Scientist: The target is a transcriptional regulator from Alphaproteobacteria, possibly a single domain of it: MAAETNDLSDRALSIFSFAAYHHLISGQPISSVVRRDGSGHRADPEGAAEVESRGLATLSDDEITFTEPGVAFVEQVVAAIRQATGR

The starting nanobody, numbered sequentially, is: QVQLVESGGGLVQAGGSLRLSCAASGSISSAYLVGWYRQAPGKQRELVAAIYGTGYTAYADSVKGRFTISRDNAKNTVYLQMNSLKPGDTAVYYCNLKQTVNKRPEKYWGQGTQVTVSS

Co-folded model of the target and the binder:
Amino acid sequence: MAAETNDLSDRALSIFSFAAYHHLISGQPISSVVRRDGSGHRADPEGAAEVESRGLATLSDDEITFTEPGVAFVEQVVAAIRQATGR
Amino acid sequence: QVQLVESGGGLVQAGGSLRLSCAASGSISSAYLVGWYRQAPGKQRELVAAIYGTGYTAYADSVKGRFTISRDNAKNTVYLQMNSLKPGDTAVYYCNLKQTVNKRPEKYWGQGTQVTVSS
């Protein structure tokens, strides 16, 4: 794991948690998320900026696109959630 | 490699409806996100609607309530139903498919279909 993931804020973790949700339900590895859904969900702007500054994603107006280390970290979050249940 | 072909664009009067289709050359079941983007002359391409593999949808504020994204897995096709069209919806509409292969983001784009809304 690269040093870029150490001490990530909860705001940054919220970005990965949203991606992890989609991975868990769909079974599909996630490498981007939409920043706003038009119905009230919005990726936290400070979290998104932090994730980009750490080299874990790039931002556009509409999307957060994870880098290879960012995708790896989404998968680590999924694994940690499963591990909490003995999986 | 996935190929995407859009259809259903055209000229329509304001207040009218169009249904765009995006046919994929292979299964769309591996895509974690499929969506429609649009680009008007002189503007950047913007997200219009997206649907996750979970079925969760996202819409741009400007189209919410008027546009509906859906998918037909049996036909490997994604649709955009566009109602109450406005001149501001005039753009080339592109289908986009996103998947992750070996932790790498992969994106595929169609060549686009023109939608022109006249007043």

Colleague: All structures and binding effects here are computed predictions, with no experimental measurements behind them.

Scientist: Would changing binder alanine 31 to leucine, threonine 100 to arginine and lysine 103 to valine beat the starting baseline?

Colleague: Probably not; it is predicted to fall far short. Arg100 gains a salt bridge to target Glu75 but loses threonine's hydrogen bonds to target Pro29 and Ser31. Leu31 and Val103 make no lasting contact, giving up target Gln28, Val71, Ala72 and Glu75.

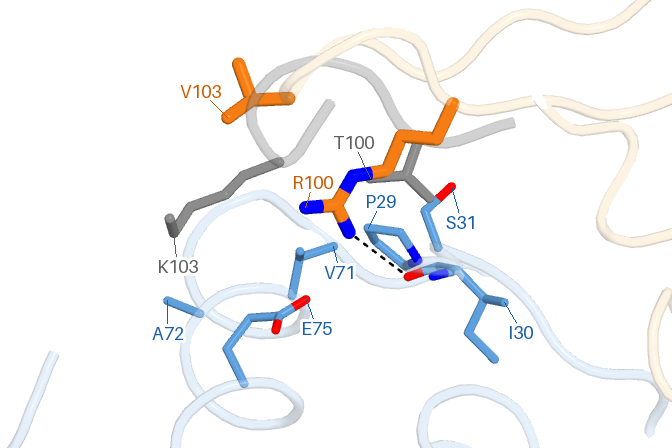
Threonine 100 to arginine and lysine 103 to valine near target Pro29, Ser31 and Glu75, with old side chains gray, new ones orange and target residues blue. These views use one predicted model apiece and draw its polar contacts as dashes; the discussion ignores those that don't recur across predictions.

Scientist: Do glycine 53 to serine, threonine 54 to serine and lysine 103 to tyrosine weaken or strengthen association?

Colleague: Neither, by prediction, so the baseline stays. In CDR2, Ser53 gains a hydrogen bond to target Gln28 while Ser54 loses one to target His22. Tyr103 trades the Glu75 salt bridge for packing.

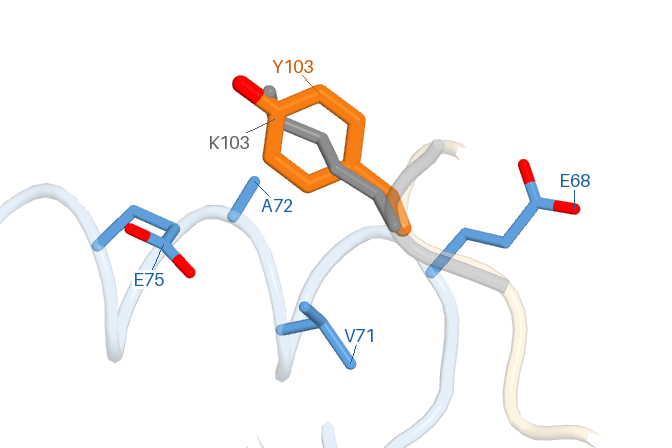
Lysine 103 to tyrosine beside target Val71, Ala72 and Glu75.

Scientist: How would you classify serine 29 to histidine, tyrosine 32 to glutamine and tyrosine 52 to methionine?

Colleague: As affinity-reducing in the model. CDR1's His29 and Gln32 lose their hold on target Gln28 and residues 30–32. Met52 still meets target His22 but lacks the hydroxyl that bonded to target Val34's backbone.

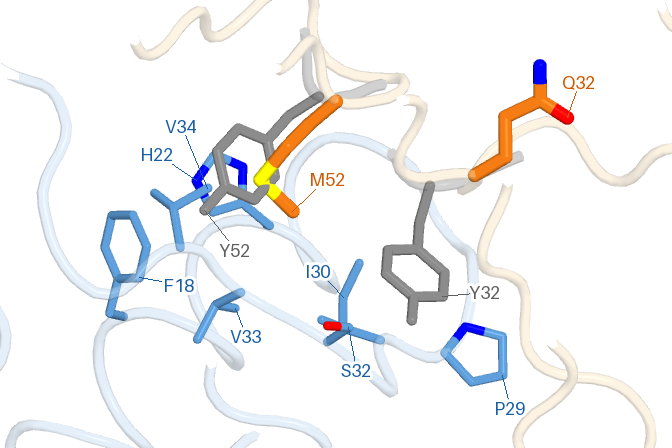
Tyrosine 32 to glutamine and tyrosine 52 to methionine near target His22, Ile30 and Val34.

Scientist: Is complex formation favored by threonine 54 to serine, glutamine 99 to tyrosine and lysine 103 to arginine?

Colleague: It is predicted to be favored, and this becomes the baseline. CDR3's longer Arg103 keeps the salt bridge to target Glu75 and packs more widely, reaching target Glu68. Ser54 bonds to target His22 as threonine did, and position 99 still only grazes the target. No substitution can be credited alone.

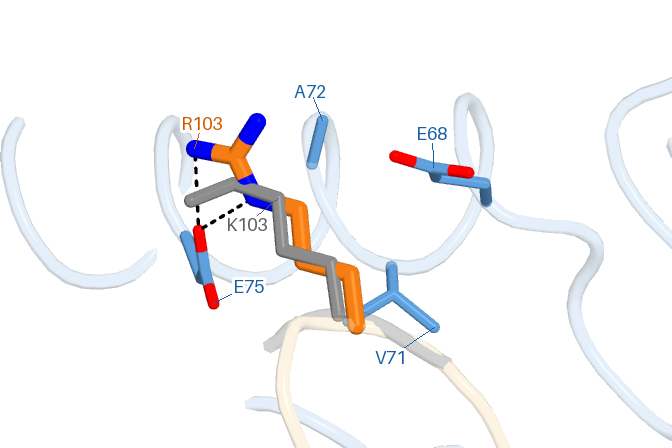
Lysine 103 to arginine beside target Glu68, Val71 and Glu75.

Scientist: Do alanine 31 to serine, lysine 98 to arginine and threonine 100 to asparagine sacrifice binding strength?

Colleague: Yes, predicted strength drops. Ser31 stays peripheral, and Arg98 keeps the salt bridge to target Glu63. However, Asn100 loses threonine's packing on target Ser31, and binder Arg104 loses its salt bridge to target Glu68.

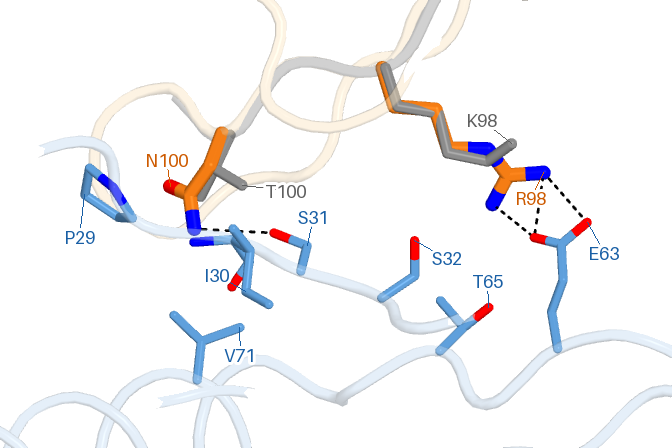
Threonine 100 to asparagine and lysine 98 to arginine near target Ser31 and Glu63.

Scientist: Would tyrosine 32 to aspartate make binding worse or better?

Colleague: Better, the model says, and it is carried forward. Asp32 gives up several of tyrosine's contacts, touching only target Ile30 and the Ser31 backbone. But binder Leu33 and Lys98 now pack against target Ser32, so the smaller residue may let its neighbors settle closer.

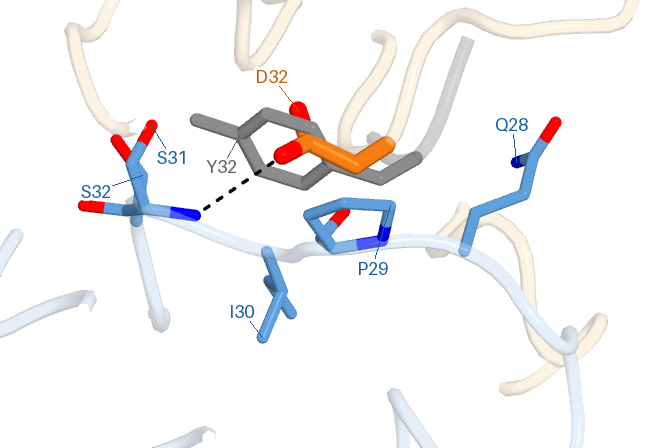
Tyrosine 32 to aspartate beside target Ile30, Ser31 and Ser32.

Scientist: Would aspartate 32 to tyrosine, tyrosine 52 to aspartate and serine 54 to threonine outdo that baseline?

Colleague: Probably not; predicted binding is far weaker. Tyr32 regains its hydrogen bonds, but Asp52 abandons the ring's packing on target Phe18, His22, Ile30, Val33 and Val34. A short, charged side chain likely suits that largely nonpolar patch poorly. Thr54 also loses the bond to His22.

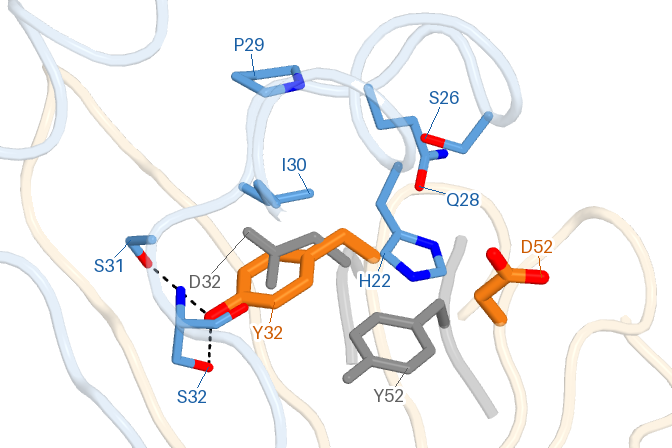
Aspartate 32 to tyrosine and tyrosine 52 to aspartate near target His22, Ile30 and Ser31.

Scientist: Do serine 30 to glycine, glycine 53 to alanine and threonine 100 to valine strengthen or weaken association?

Colleague: They strengthen it in the prediction, giving a new baseline. Gly30 gains a backbone hydrogen bond to target Gln28, while Ala53 hardly makes contact. Valine replaces threonine's hydroxyl with a methyl, giving up hydrogen bonds but adding target Ile30 and Val71 to its packing on Pro29 and Ser31.

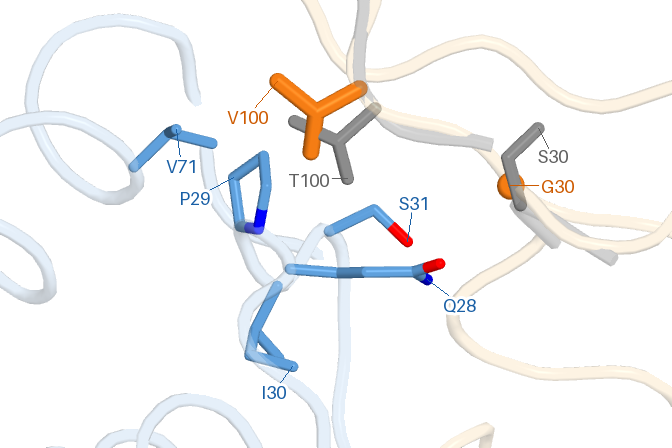
Threonine 100 to valine and serine 30 to glycine near target Gln28, Ile30 and Val71.

Scientist: Is valine 100 to asparagine affinity-enhancing, affinity-reducing or neutral?

Colleague: Affinity-reducing, as computed. Asn100 bonds to target Ile30's backbone but loses packing on target Ser31 and Val71. This lone substitution suggests that nonpolar fit matters more here than a hydrogen bond.

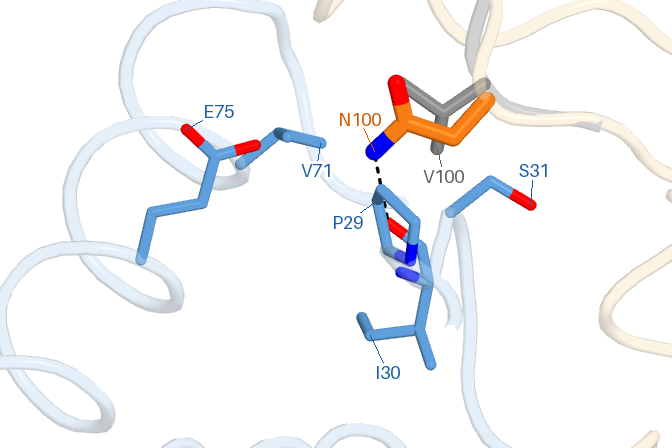
Valine 100 to asparagine beside target Ile30, Ser31 and Val71.

Scientist: Do aspartate 32 to tyrosine, alanine 53 to glycine and serine 54 to threonine favor complex formation?

Colleague: They are expected to disfavor it. Positions 53 and 54 keep their contacts, and Tyr32 adds some. Yet binder Leu33 loses target Ser32, and binder Val100 loses target Val71, consistent with the ring hindering its neighbors.

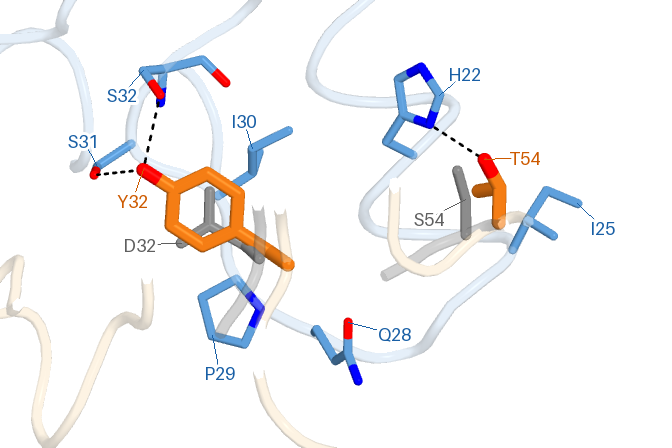
Aspartate 32 to tyrosine and serine 54 to threonine near target His22, Ser31 and Ser32.

Scientist: Is strength sacrificed by alanine 31 to leucine, aspartate 32 to glutamine and tyrosine 59 to lysine?

Colleague: Yes, the modelled binding is weaker. The longer Gln32 shifts from target Ser31 toward Ser26 and Pro29, and Leu31 finds no stable partner. Lys59 keeps the backbone hydrogen bond to target Asp37, which needs no particular side chain.

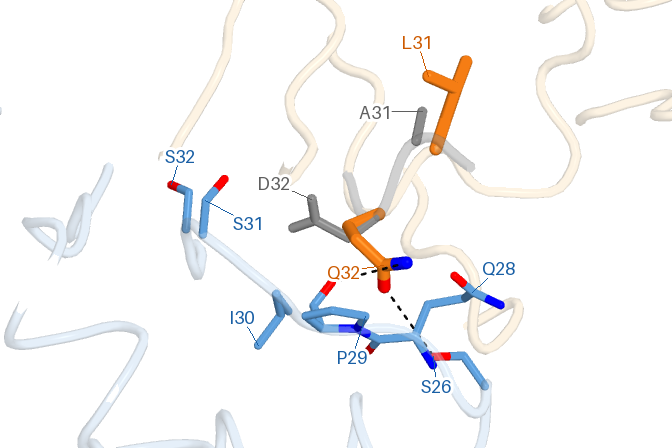
Aspartate 32 to glutamine and alanine 31 to leucine near target Ser26, Pro29 and Ser31.

Scientist: Would valine 100 to lysine bind better or worse?

Colleague: Much worse, by prediction. Lys100 forms a salt bridge with target Glu75 but leaves target Ile30 and Ser31. As with arginine earlier, the charge pairing apparently cannot replace a compact fit.

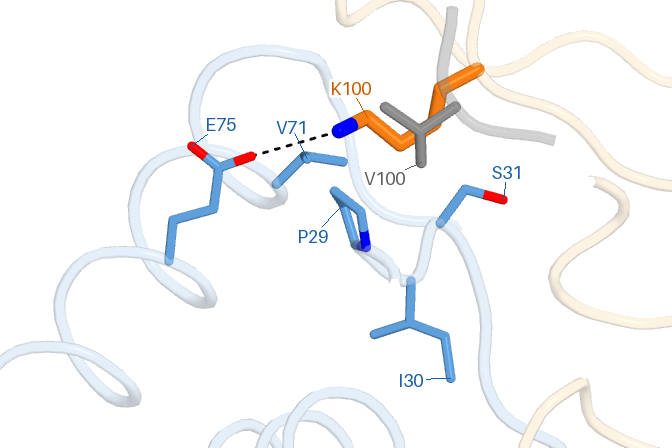
Valine 100 to lysine near target Ile30, Ser31 and Glu75.

Scientist: Would alanine 53 to glycine, serine 54 to threonine and tyrosine 99 to phenylalanine beat the baseline?

Colleague: Probably not; they are predicted to be even, so it stays. Thr54 keeps serine's contacts with target His22 and Ile25, while positions 53 and 99 remain marginal. This points to Tyr32 as the likely liability when it accompanied Gly53 and Thr54.

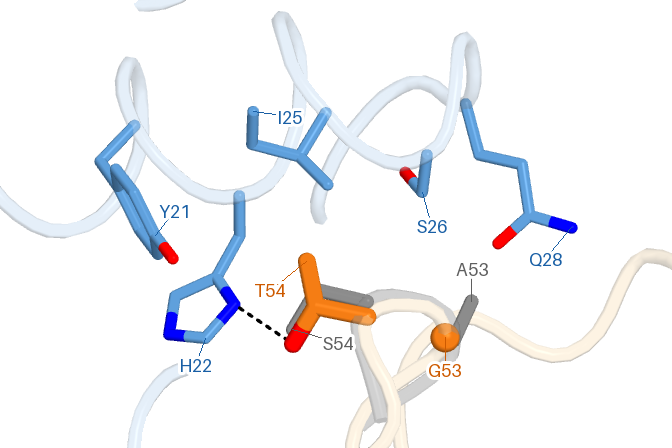
Serine 54 to threonine and alanine 53 to glycine near target His22, Ile25 and Ser26.

Scientist: Do tyrosine 52 to arginine, tyrosine 56 to serine and arginine 103 to threonine weaken or strengthen association?

Colleague: They weaken it greatly in the model. Arg52 finds new hydrogen bonds but loses target Val33 and Val34. Ser56 forfeits the ring's packing on target His22 and Asp37, plus its bond to Asp37. Thr103, replacing an arginine that by now only skims the target, bonds to target Glu68.

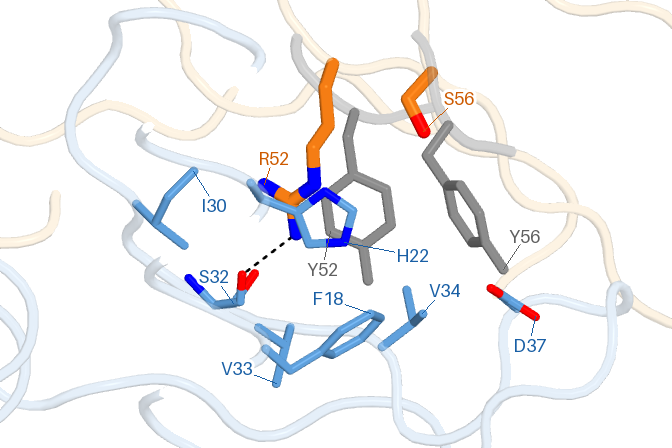
Tyrosine 52 to arginine and tyrosine 56 to serine near target His22, Val34 and Asp37.

Scientist: How does alanine 53 to leucine classify?

Colleague: As neutral for predicted affinity, so alanine stays. Leucine packs against target Ser26 and Gln28, which alanine only brushes, but covering these polar residues seems to earn little.

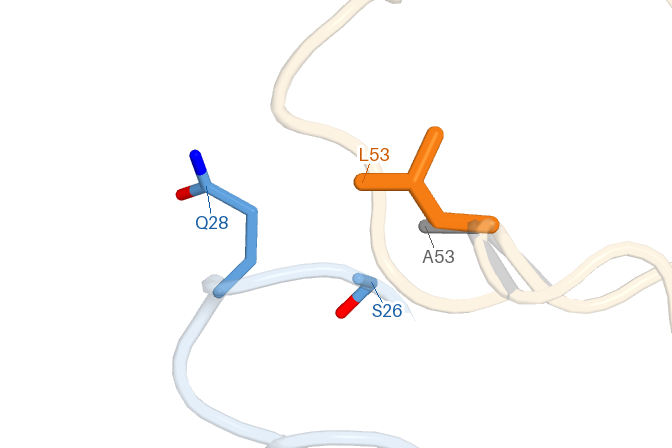
Alanine 53 to leucine beside target Ser26 and Gln28.

Scientist: Is complex formation favored by tyrosine 52 to leucine, valine 100 to methionine and arginine 104 to histidine?

Colleague: It is predicted to be strongly disfavored. Met100 keeps valine's partners, but Leu52 retains only target His22, losing Val33 and Val34. His104 reduces the salt bridge with target Glu68 to a hydrogen bond.

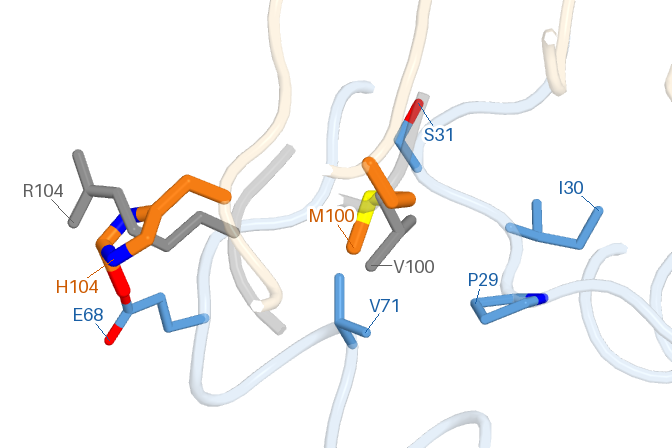
Valine 100 to methionine and arginine 104 to histidine near target Pro29, Glu68 and Val71.

Scientist: Which design comes out best overall?

Colleague: The baseline from the step that introduced Val100. It also carries Gly30, Asp32, Ala53, Ser54, Tyr99 and Arg103, and is predicted to bind far better than the start: QVQLVESGGGLVQAGGSLRLSCAASGSISGADLVGWYRQAPGKQRELVAAIYASGYTAYADSVKGRFTISRDNAKNTVYLQMNSLKPGDTAVYYCNLKYVVNRRPEKYWGQGTQVTVSS

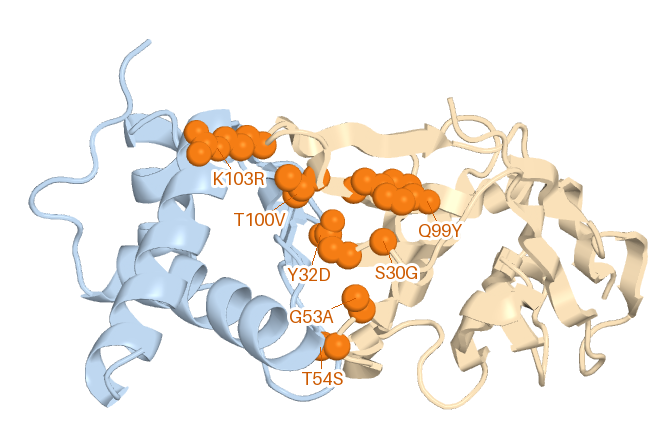
The final complex, with the target pale blue, the binder pale orange and side chains that differ from the start as orange spheres.

Scientist: So what does this target want from a binder?

Colleague: The predictions favor compact side chains against its 28–32 stretch: valine at binder position 100, also reaching target Val71, and aspartate at 32. They favor keeping binder Tyr52 and Tyr56 against target His22, Val34 and Asp37, although those tyrosines were only replaced alongside other residues. The best model also has binder Leu33 and Leu47 on target Val34, and binder Lys98 and Arg104 paired with target Glu63 and Glu68. Binder position 54 takes serine or threonine, and 53 is tolerant.

The predictions argue against lysine, arginine or asparagine at 100, tyrosine at 32, and giving up close packing to gain a salt bridge or hydrogen bond.